The binder covers a surface of the tellurite resistance protein TerB from Paracoccaceae where several helices present largely hydrophobic side chains, bordered by loops with exposed backbone groups and a few charges. The binder is a nanobody of 125 residues. Nothing here is tested in the laboratory: the structures and all changes in binding are a model's predictions.

Target sequence: MSAVRGAEAVAKITTLPLHEALVIGALRARCDGAAAHGTFVDELAGLMGPATAERIEAALDGFFDLVLRHGRRPVLRHSASCACVGADEAVLAHLVSIATGGDSEDAMLMACLLVRADMAPAVVSQARLLGLELQRGTPDHPHPPAVQGRAVTLH

Starting nanobody: EVQLVESGGGLVQPGGSLRLSCAASGVTFYIIAMGWFRQAPGKGREFVATHIKFFAIARTNYADSVKGRFTISRDNAGNSVYLQMNSLRAEDTAVYYCLFSRNTRVEEGSRYNYWGQGTQVTVSS

Here is the predicted structure of the unmutated complex.
């Protein structure tokens, strides 16, 4: 069996919160080149609307610029079409969740595992910004249009 | 306001086939998951099949009881989902509900699910 341990499958994409799944999808698209990135941005706009997608994309770019540039080692990832989540991918996505949840100490410790310690505060700050933008744009955030109680769709 | 309308239900003999359709109106957002659940009399709602499209990821899942007999398909352009049901059995008798979801996690109680009103499928000799 293969010894690619940072890519070891640790979850399925469909078991993660949507915002974590989005971080992983963004990572894969960013690493797959301009065409894949363009497709990701278009689909993100379809999911959330163009204005929200623009803010999320800017936050994703800031986060990945820091983490991938200052990382202790290269992040291993699965292909864009793989339904499995690799160990490295899971850690990156989970950092966003922890940073958004407000426990700065846990986020800082996790960031120190990923990047040089002097870069950890900046990474946590970008992770928090990204998490807040994702929170505003995902279906776990209360946005469904049909919930507005129009009589035609409710009995 | 999103509305899902199922069609294609009816009465069929064991071994027969039916094709269920579900069309959505009022959809202004990207739908990650489309699927089917069913509810037999006196029982809880049970999972039948899903099709999930999440960026480059596309996958289908089936309940064990329908694998090899049922096929889910999805019309991206029309916001429609279909369930081809072959080799039908008496135990497939149920009200079949169409599901659309804005979430990668397809759970029955999620508030981000949109449900149809259901279509009756009866398999009887």
């Amino acid at each position: 069996m293969s010894a690619v341990r940072g890519a070891e499958a640790v979850a399925k994409i469909t078991t993660l919160p949507l915002h974590e799944a989005l971080v992983i999808g963004a990572l894969r698209a960013r690493c797959d080149g301009a065409a894949a990135h363009g497709t990701f941005v278009d689909e993100l706009a379809g999911l959330m609307g163009p204005a929200t997608a623009e803010r999320i994309e800017a936050a994703l770019d800031g986060f990945f610029d820091l983490v991938l540039r200052h990382g202790r080692r290269p992040v291993l990832r699965h292909s864009a079409s793989c339904a499995c989540v690799g160990a490295d991918e899971a850690v990156l996505a989970h950092l966003v969740s922890i940073a958004t949840g407000g426990d700065s100490e846990d986020a800082m410790l996790m960031a120190c595992l990923l990047v040089r310690a002097d870069m950890a505060p900046a990474v946590v700050s970008q992770a928090r910004l990204l998490g807040l933008e994702l929170q505003r744009g995902t279906p776990d955030h209360p946005h469904p249009p049909a919930v507005q109680g129009r009589a035609v769709t409710l009995h | 306001e999103v509305q899902l309308v199922e069609s294609g239900g009816g009465l069929v003999q064991p071994g027969g086939s039916l094709r269920l359709s579900c069309a959505a109106s009022g959809v202004t957002f990207y739908i990650i998951a489309m699927g089917w659940f069913r509810q037999a009399p006196g029982k809880g709602r049970e999972f039948v099949a899903t099709h999930i499209k999440f960026f480059a990821i596309a996958r289908t899942n089936y309940a064990d009881s329908v694998k090899g007999r049922f096929t889910i398909s999805r019309d991206n352009a029309g916001n429609s989902v279909y369930l081809q049901m072959n080799s039908l059995r008496a135990e497939d008798t149920a009200v079949y509900y169409c599901l659309f979801s804005r979430n990668t996690r397809v759970e029955e109680g999620s508030r981000y699910n949109y449900w149809g009103q259901g279509t009756q499928v009866t398999v009887s000799s």

Numbering is sequential along each chain and follows no antibody scheme. Substituted residues always belong to the binder, and the partners they contact belong to the target. Each round is compared with the working design, the best so far, which is initially the starting nanobody.

Round 1 combines Phe55Val in CDR2 with Asn103Val in CDR3. Phe55 rests against the target's Leu22, Phe40 and Glu43, while Asn103 only grazes Leu18, Pro139 and Asp140. The variant is a much poorer predicted binder and has no reliable pose. Valine probably cannot fill the space of the aromatic ring, although Asn103Val may also contribute.

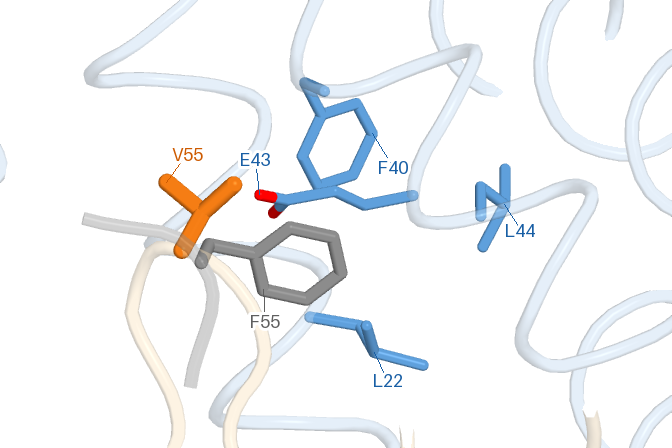
Phe55Val near target Leu22, Phe40 and Glu43, with the old side chain gray, the new one orange and target residues blue. Throughout, dashed lines are the polar contacts of just the one model drawn; the text goes by what most predictions agree on, which may be fewer bonds.

Round 2 makes Tyr30His in CDR1 and Tyr114Phe in CDR3. Tyr30 forms a backbone-to-backbone hydrogen bond with target Gly46 and leans on Leu47; Tyr114 has no lasting target contact. The pair is predicted to be strongly deleterious, and the binder cannot be placed with confidence. The contacts do not explain this, since histidine can make the same backbone bond.

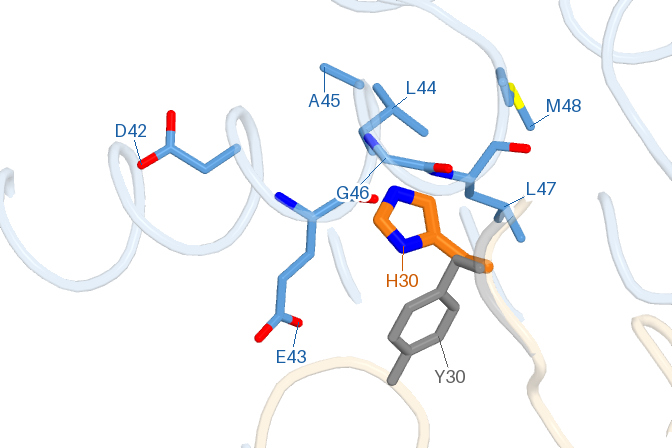
Tyr30His, overlaid on the earlier pose, near target Gly46 and Leu47.

In round 3, Phe54Ile accompanies Arg105Tyr. Phe54, in CDR2, sits among the target's Ile13, Leu18, Ala21 and Leu22, and Arg105, in CDR3, lies along Thr15 and Leu16. This design is predicted to bind far more weakly, with no dependable pose. Isoleucine may underfill the hydrophobic patch, or a rigid tyrosine may fit poorly where flexible arginine lay.

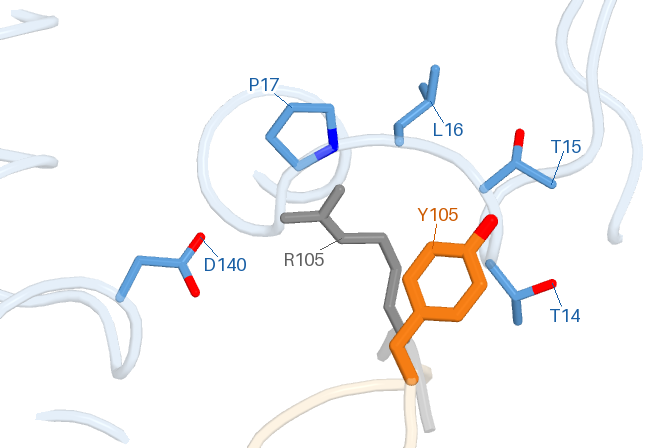
Arg105Tyr, overlaid on the earlier pose, near target Thr15 and Leu16.

Round 4 tests Tyr30Glu and Arg105Lys, at the contacts with target Gly46 and Leu47 and with Thr15 and Leu16, respectively. The combination is computed to be highly unfavorable and leaves the pose uncertain. Glutamate puts a charge beside a leucine, and lysine keeps arginine's charge but lacks its flat guanidinium group; either could matter.

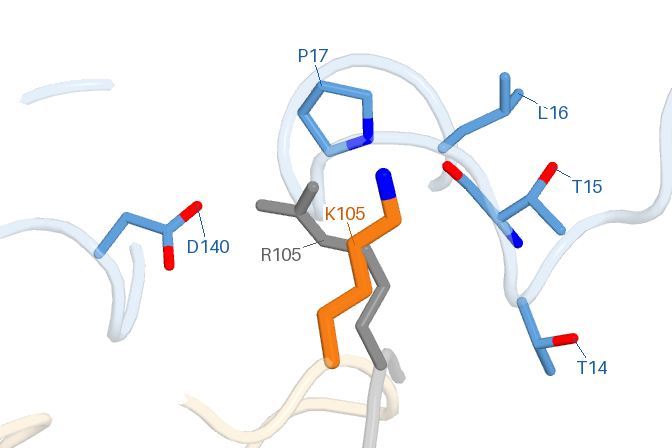
Arg105Lys, overlaid on the earlier pose, beside target Thr15, Leu16 and Pro17.

Round 5 introduces Ala56Gly and Thr104Trp. Ala56 meets the target loop at Ala80 and Ser81, and Thr104 lightly brushes Ile13, Thr14, Leu16 and Leu18. The result is a poorer predicted binder. In a shifted pose, Trp104 hydrogen-bonds to the backbone of Thr14 and Leu16 and presses against Thr14, Leu18 and Ala21, but Gly56 hardly reaches its loop. Binder Arg105 trades its packing for a hydrogen bond to the Thr15 backbone, Tyr112 loses packing with Asp140, and Phe55 gains Leu44. The new contacts apparently do not repay the disturbance.

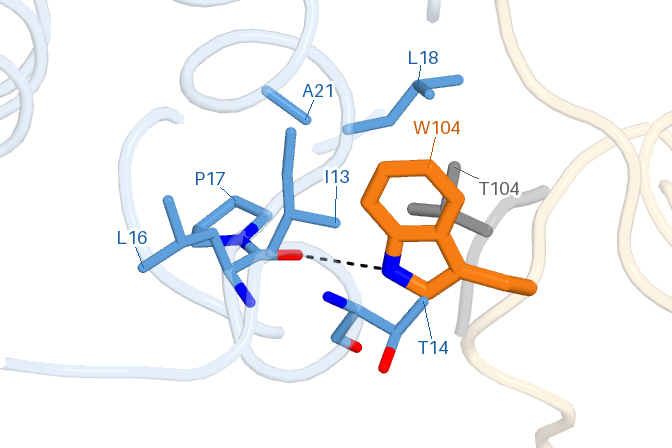
Thr104Trp, with the old binder overlaid on the new pose, among target Thr14, Leu16, Leu18 and Ala21.

Round 6 pairs Ile57Thr with Arg105Ile. Ile57 bridges the target's Ile13 and the loop residues Ser81, Cys82 and Ala83, while Arg105 covers Thr15 and Leu16. These substitutions are predicted to diminish binding sharply, and no trustworthy pose emerges. Threonine plausibly offers too little nonpolar surface, and isoleucine lacks arginine's reach.

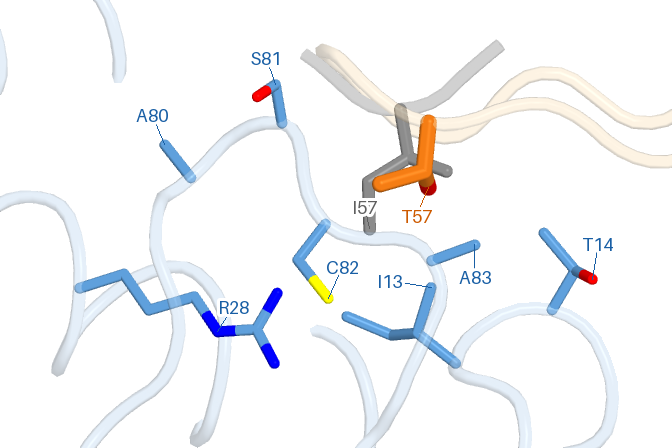
Ile57Thr near target Ile13, Ser81, Cys82 and Ala83.

Round 7 alters CDR1 with Tyr30Phe and Ile32Met. Both original residues touch target Leu47; Tyr30 also bonds to the Gly46 backbone, and Ile32 reaches Leu18. The variant is predicted to bind much more weakly and cannot be positioned reliably. Both substitutions are conservative, and the contacts offer no clear explanation.

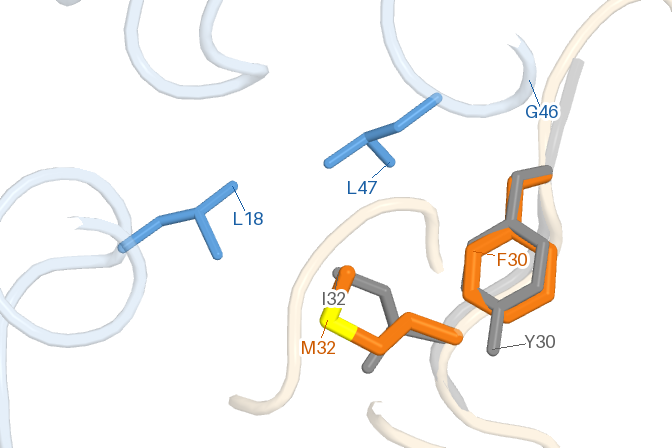
Tyr30Phe and Ile32Met, overlaid on the earlier pose, near target Leu18, Gly46 and Leu47.

Round 8 brings Ile52Val and Thr104Arg. Ile52 skims target Thr14, and Thr104 sits loosely by Ile13, Thr14, Leu16 and Leu18. A markedly poorer predicted binder results, without a settled pose. As with tryptophan, a large side chain at position 104 may crowd this mostly nonpolar site, though the effect of Ile52Val is unknown.

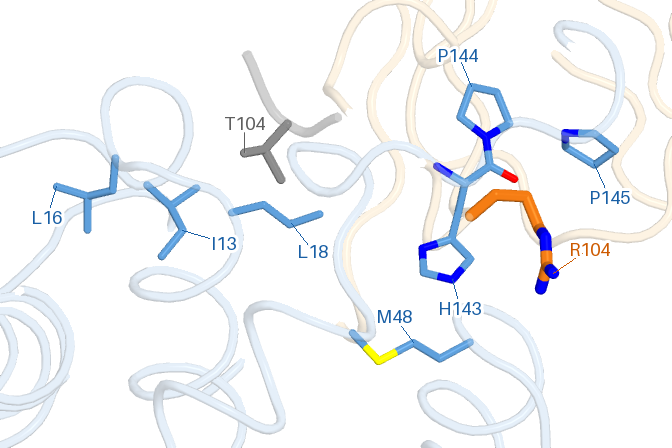
Thr104Arg, overlaid on the earlier pose, near target Ile13, Leu16 and Leu18.

In round 9 the substitutions are Lys53Gly and Arg105Pro. Lys53 forms a salt bridge with target Glu43, and Arg105 lies against Thr15 and Leu16. Together they are predicted to be severely deleterious, and the pose is unresolved. The salt bridge can no longer form, and both glycine and proline could reshape their loops.

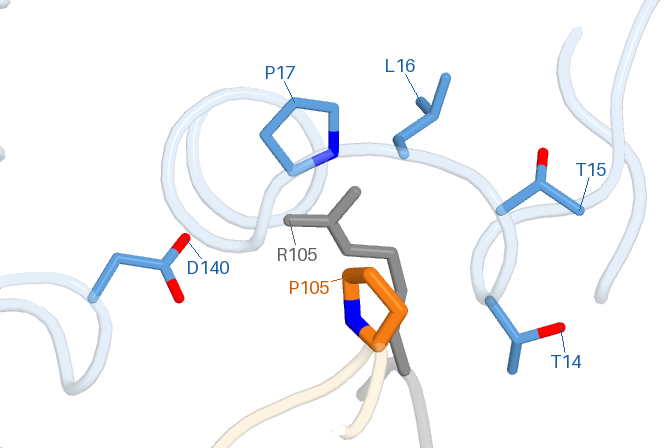
Arg105Pro, overlaid on the earlier pose, near target Thr15, Leu16 and Pro17.

Round 10 makes Arg59Ala and Tyr112Gly. Arg59, in CDR2, touches target Ala83 and lies near the likewise positive Lys12. Tyr112, in CDR3, rests on Pro139 and Asp140 and hydrogen-bonds to the backbone of Pro139, Asp140 and His141. The pair is predicted to boost binding and enters the working design. Ala59 has no persistent contact and Gly112 only grazes Pro139, but the pose shifts and binder Thr104 gains a hydrogen bond to the Leu16 backbone. Relief of charge repulsion, room for CDR3 to resettle, or both may account for the gain.

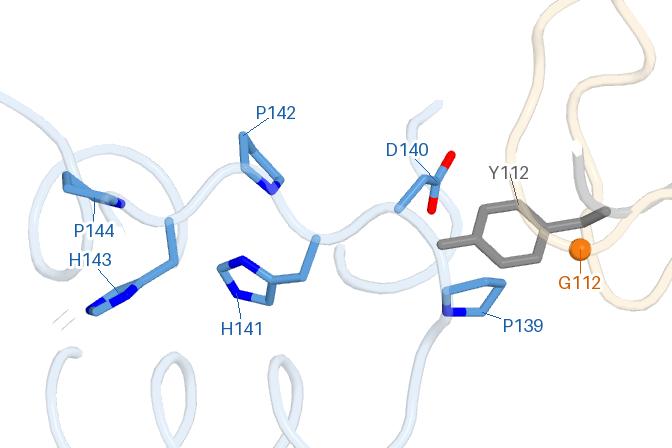
Tyr112Gly beside target Pro139, Asp140 and His141.

Round 11 combines Tyr30His with Asn103Tyr. Tyr30 still contacts target Gly46 and Leu47, and Asn103 now hydrogen-bonds to Asp140. The variant is a better predicted binder, and both substitutions are carried forward. His30 keeps the backbone bond and nestles against Gly46 and Leu47. Tyr103 bonds to both the side chain and backbone of Asp140 and lies on Pro139, a good partner for an aromatic ring. As the pose shifts, binder Phe29 gains Leu47 and Met48, while Ile32 and Phe54 lose Leu18. Given round 2, the effect of Tyr30His may depend on the accompanying substitutions, and Tyr103 may supply the gain.

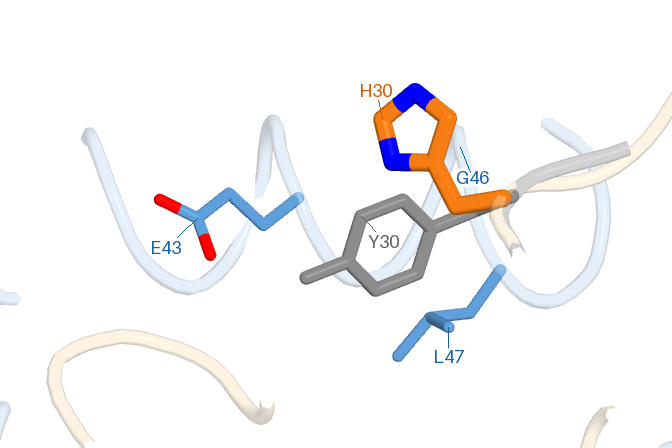
Tyr30His near target Glu43, Gly46 and Leu47.

Round 12 tests Ala56Ser and Arg102Ser. Ala56 abuts target Ala80 and Ser81, while Arg102 hydrogen-bonds to the Leu47 backbone and touches Pro139. The change is computed to be very unfavorable, with no credible pose. Serine is probably too short to span the two target segments that Arg102 links, and position 56 may prefer a plain methyl group.

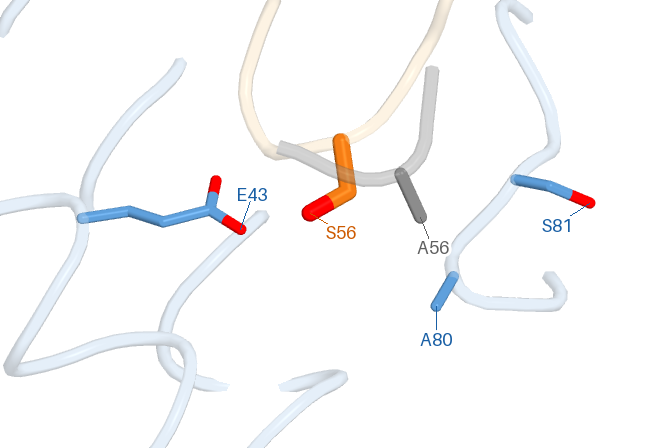
Ala56Ser, overlaid on the earlier pose, near target Ala80 and Ser81.

Round 13 introduces Phe55Asn and Gly109His. Phe55 now contacts target Leu22, Phe40, Glu43 and Leu47, and Gly109 has only a glancing contact with Asp140. The design is predicted to bind far more weakly, and its placement is uncertain. Like valine, asparagine probably leaves this hydrophobic site underfilled; histidine may also strain CDR3.

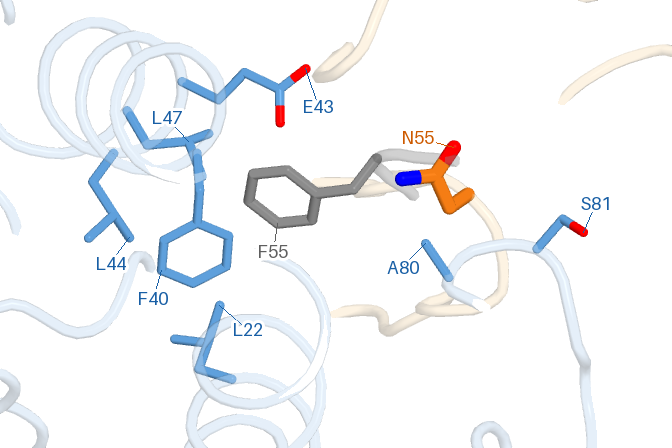
Phe55Asn among target Leu22, Phe40, Glu43 and Leu47.

Round 14 makes Phe54Trp and Ile57His. Phe54 fits against target Ile13, Ala21 and Leu22, and Ile57 against Ile13, Ser81, Cys82 and Ala83. The pair is predicted to diminish binding greatly and yields no reliable pose. Alongside rounds 3 and 6, this suggests that position 54 needs a particular shape and position 57 a nonpolar side chain.

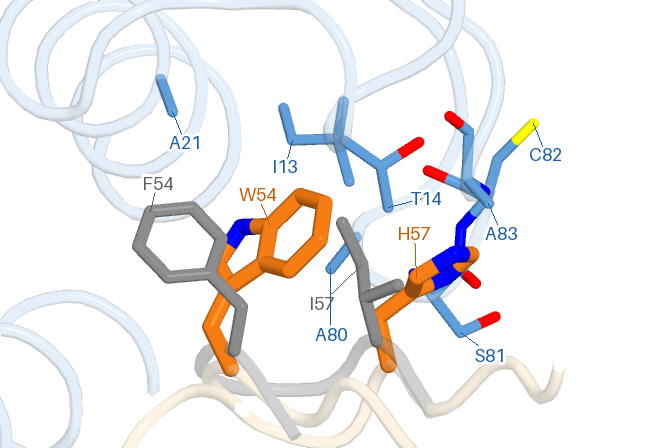
Ile57His and Phe54Trp, overlaid on the earlier pose, near target Ile13, Ala21 and Ser81 to Ala83.

Round 15 pairs Phe29Arg with Ile52Glu. Phe29 covers target Leu47 and Met48, and Ile52 rests on Thr14. The substitutions are predicted to be strongly deleterious, leaving the pose in doubt. Each puts a charge into a contact made by a nonpolar side chain, which likely carries a desolvation cost.

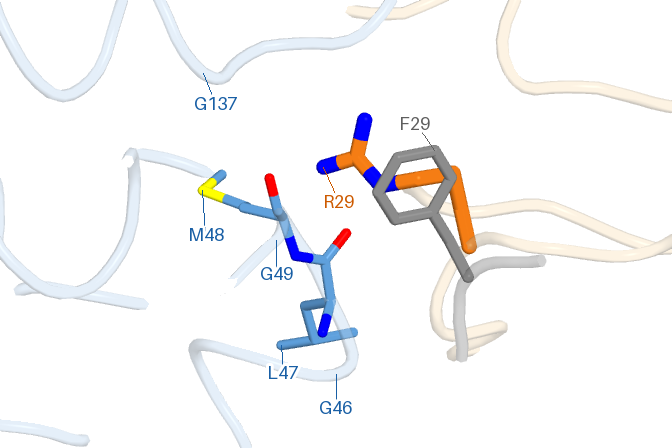
Phe29Arg, overlaid on the earlier pose, near target Leu47 and Met48.

The best design overall is that of round 11, carrying Tyr30His, Arg59Ala, Asn103Tyr and Tyr112Gly. It is a far better predicted binder than the starting nanobody, and its interface is modelled with confidence.

Final nanobody: EVQLVESGGGLVQPGGSLRLSCAASGVTFHIIAMGWFRQAPGKGREFVATHIKFFAIAATNYADSVKGRFTISRDNAGNSVYLQMNSLRAEDTAVYYCLFSRYTRVEEGSRGNYWGQGTQVTVSS

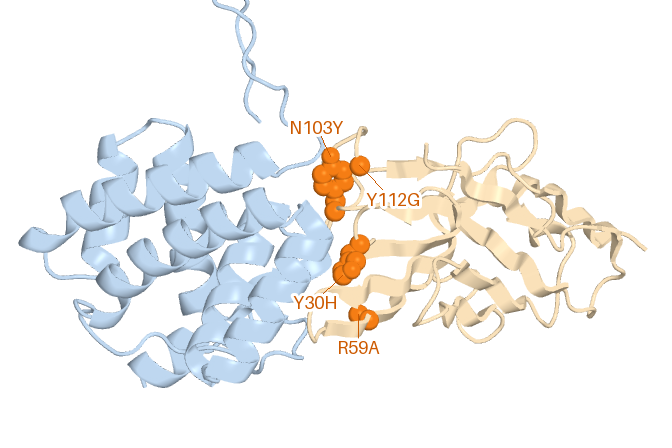
The whole final complex, with the target pale blue, the binder pale orange and side chains that differ from the start as orange spheres.

Because every substitution is tested in a pair, preferences at single positions remain inferences. The predictions favor a hydrophobic CDR2, with Phe54 and Phe55 on the target helices around Ile13, Leu22 and Phe40, a small Ala56 at Ala80 and Ser81, and Ile57 reaching from Ile13 to Ala83. In CDR1, they favor nonpolar Phe29 and Ile32 at target Leu47, with His30 bonding to the Gly46 backbone. In CDR3, they favor a long Arg102 linking target Leu47 and Pro139, an aromatic hydrogen-bond donor such as Tyr103 at Pro139 and Asp140, a compact Thr104 by Leu16, and Arg105 along Thr15 to Pro17. Small residues at binder positions 59 and 112 are favored together, even though they give up contacts. The predictions argue against charges in the nonpolar contacts, bulk at position 104, and replacing Phe54, Phe55, Ile57 or Arg105, and possibly against a positive charge near target Lys12.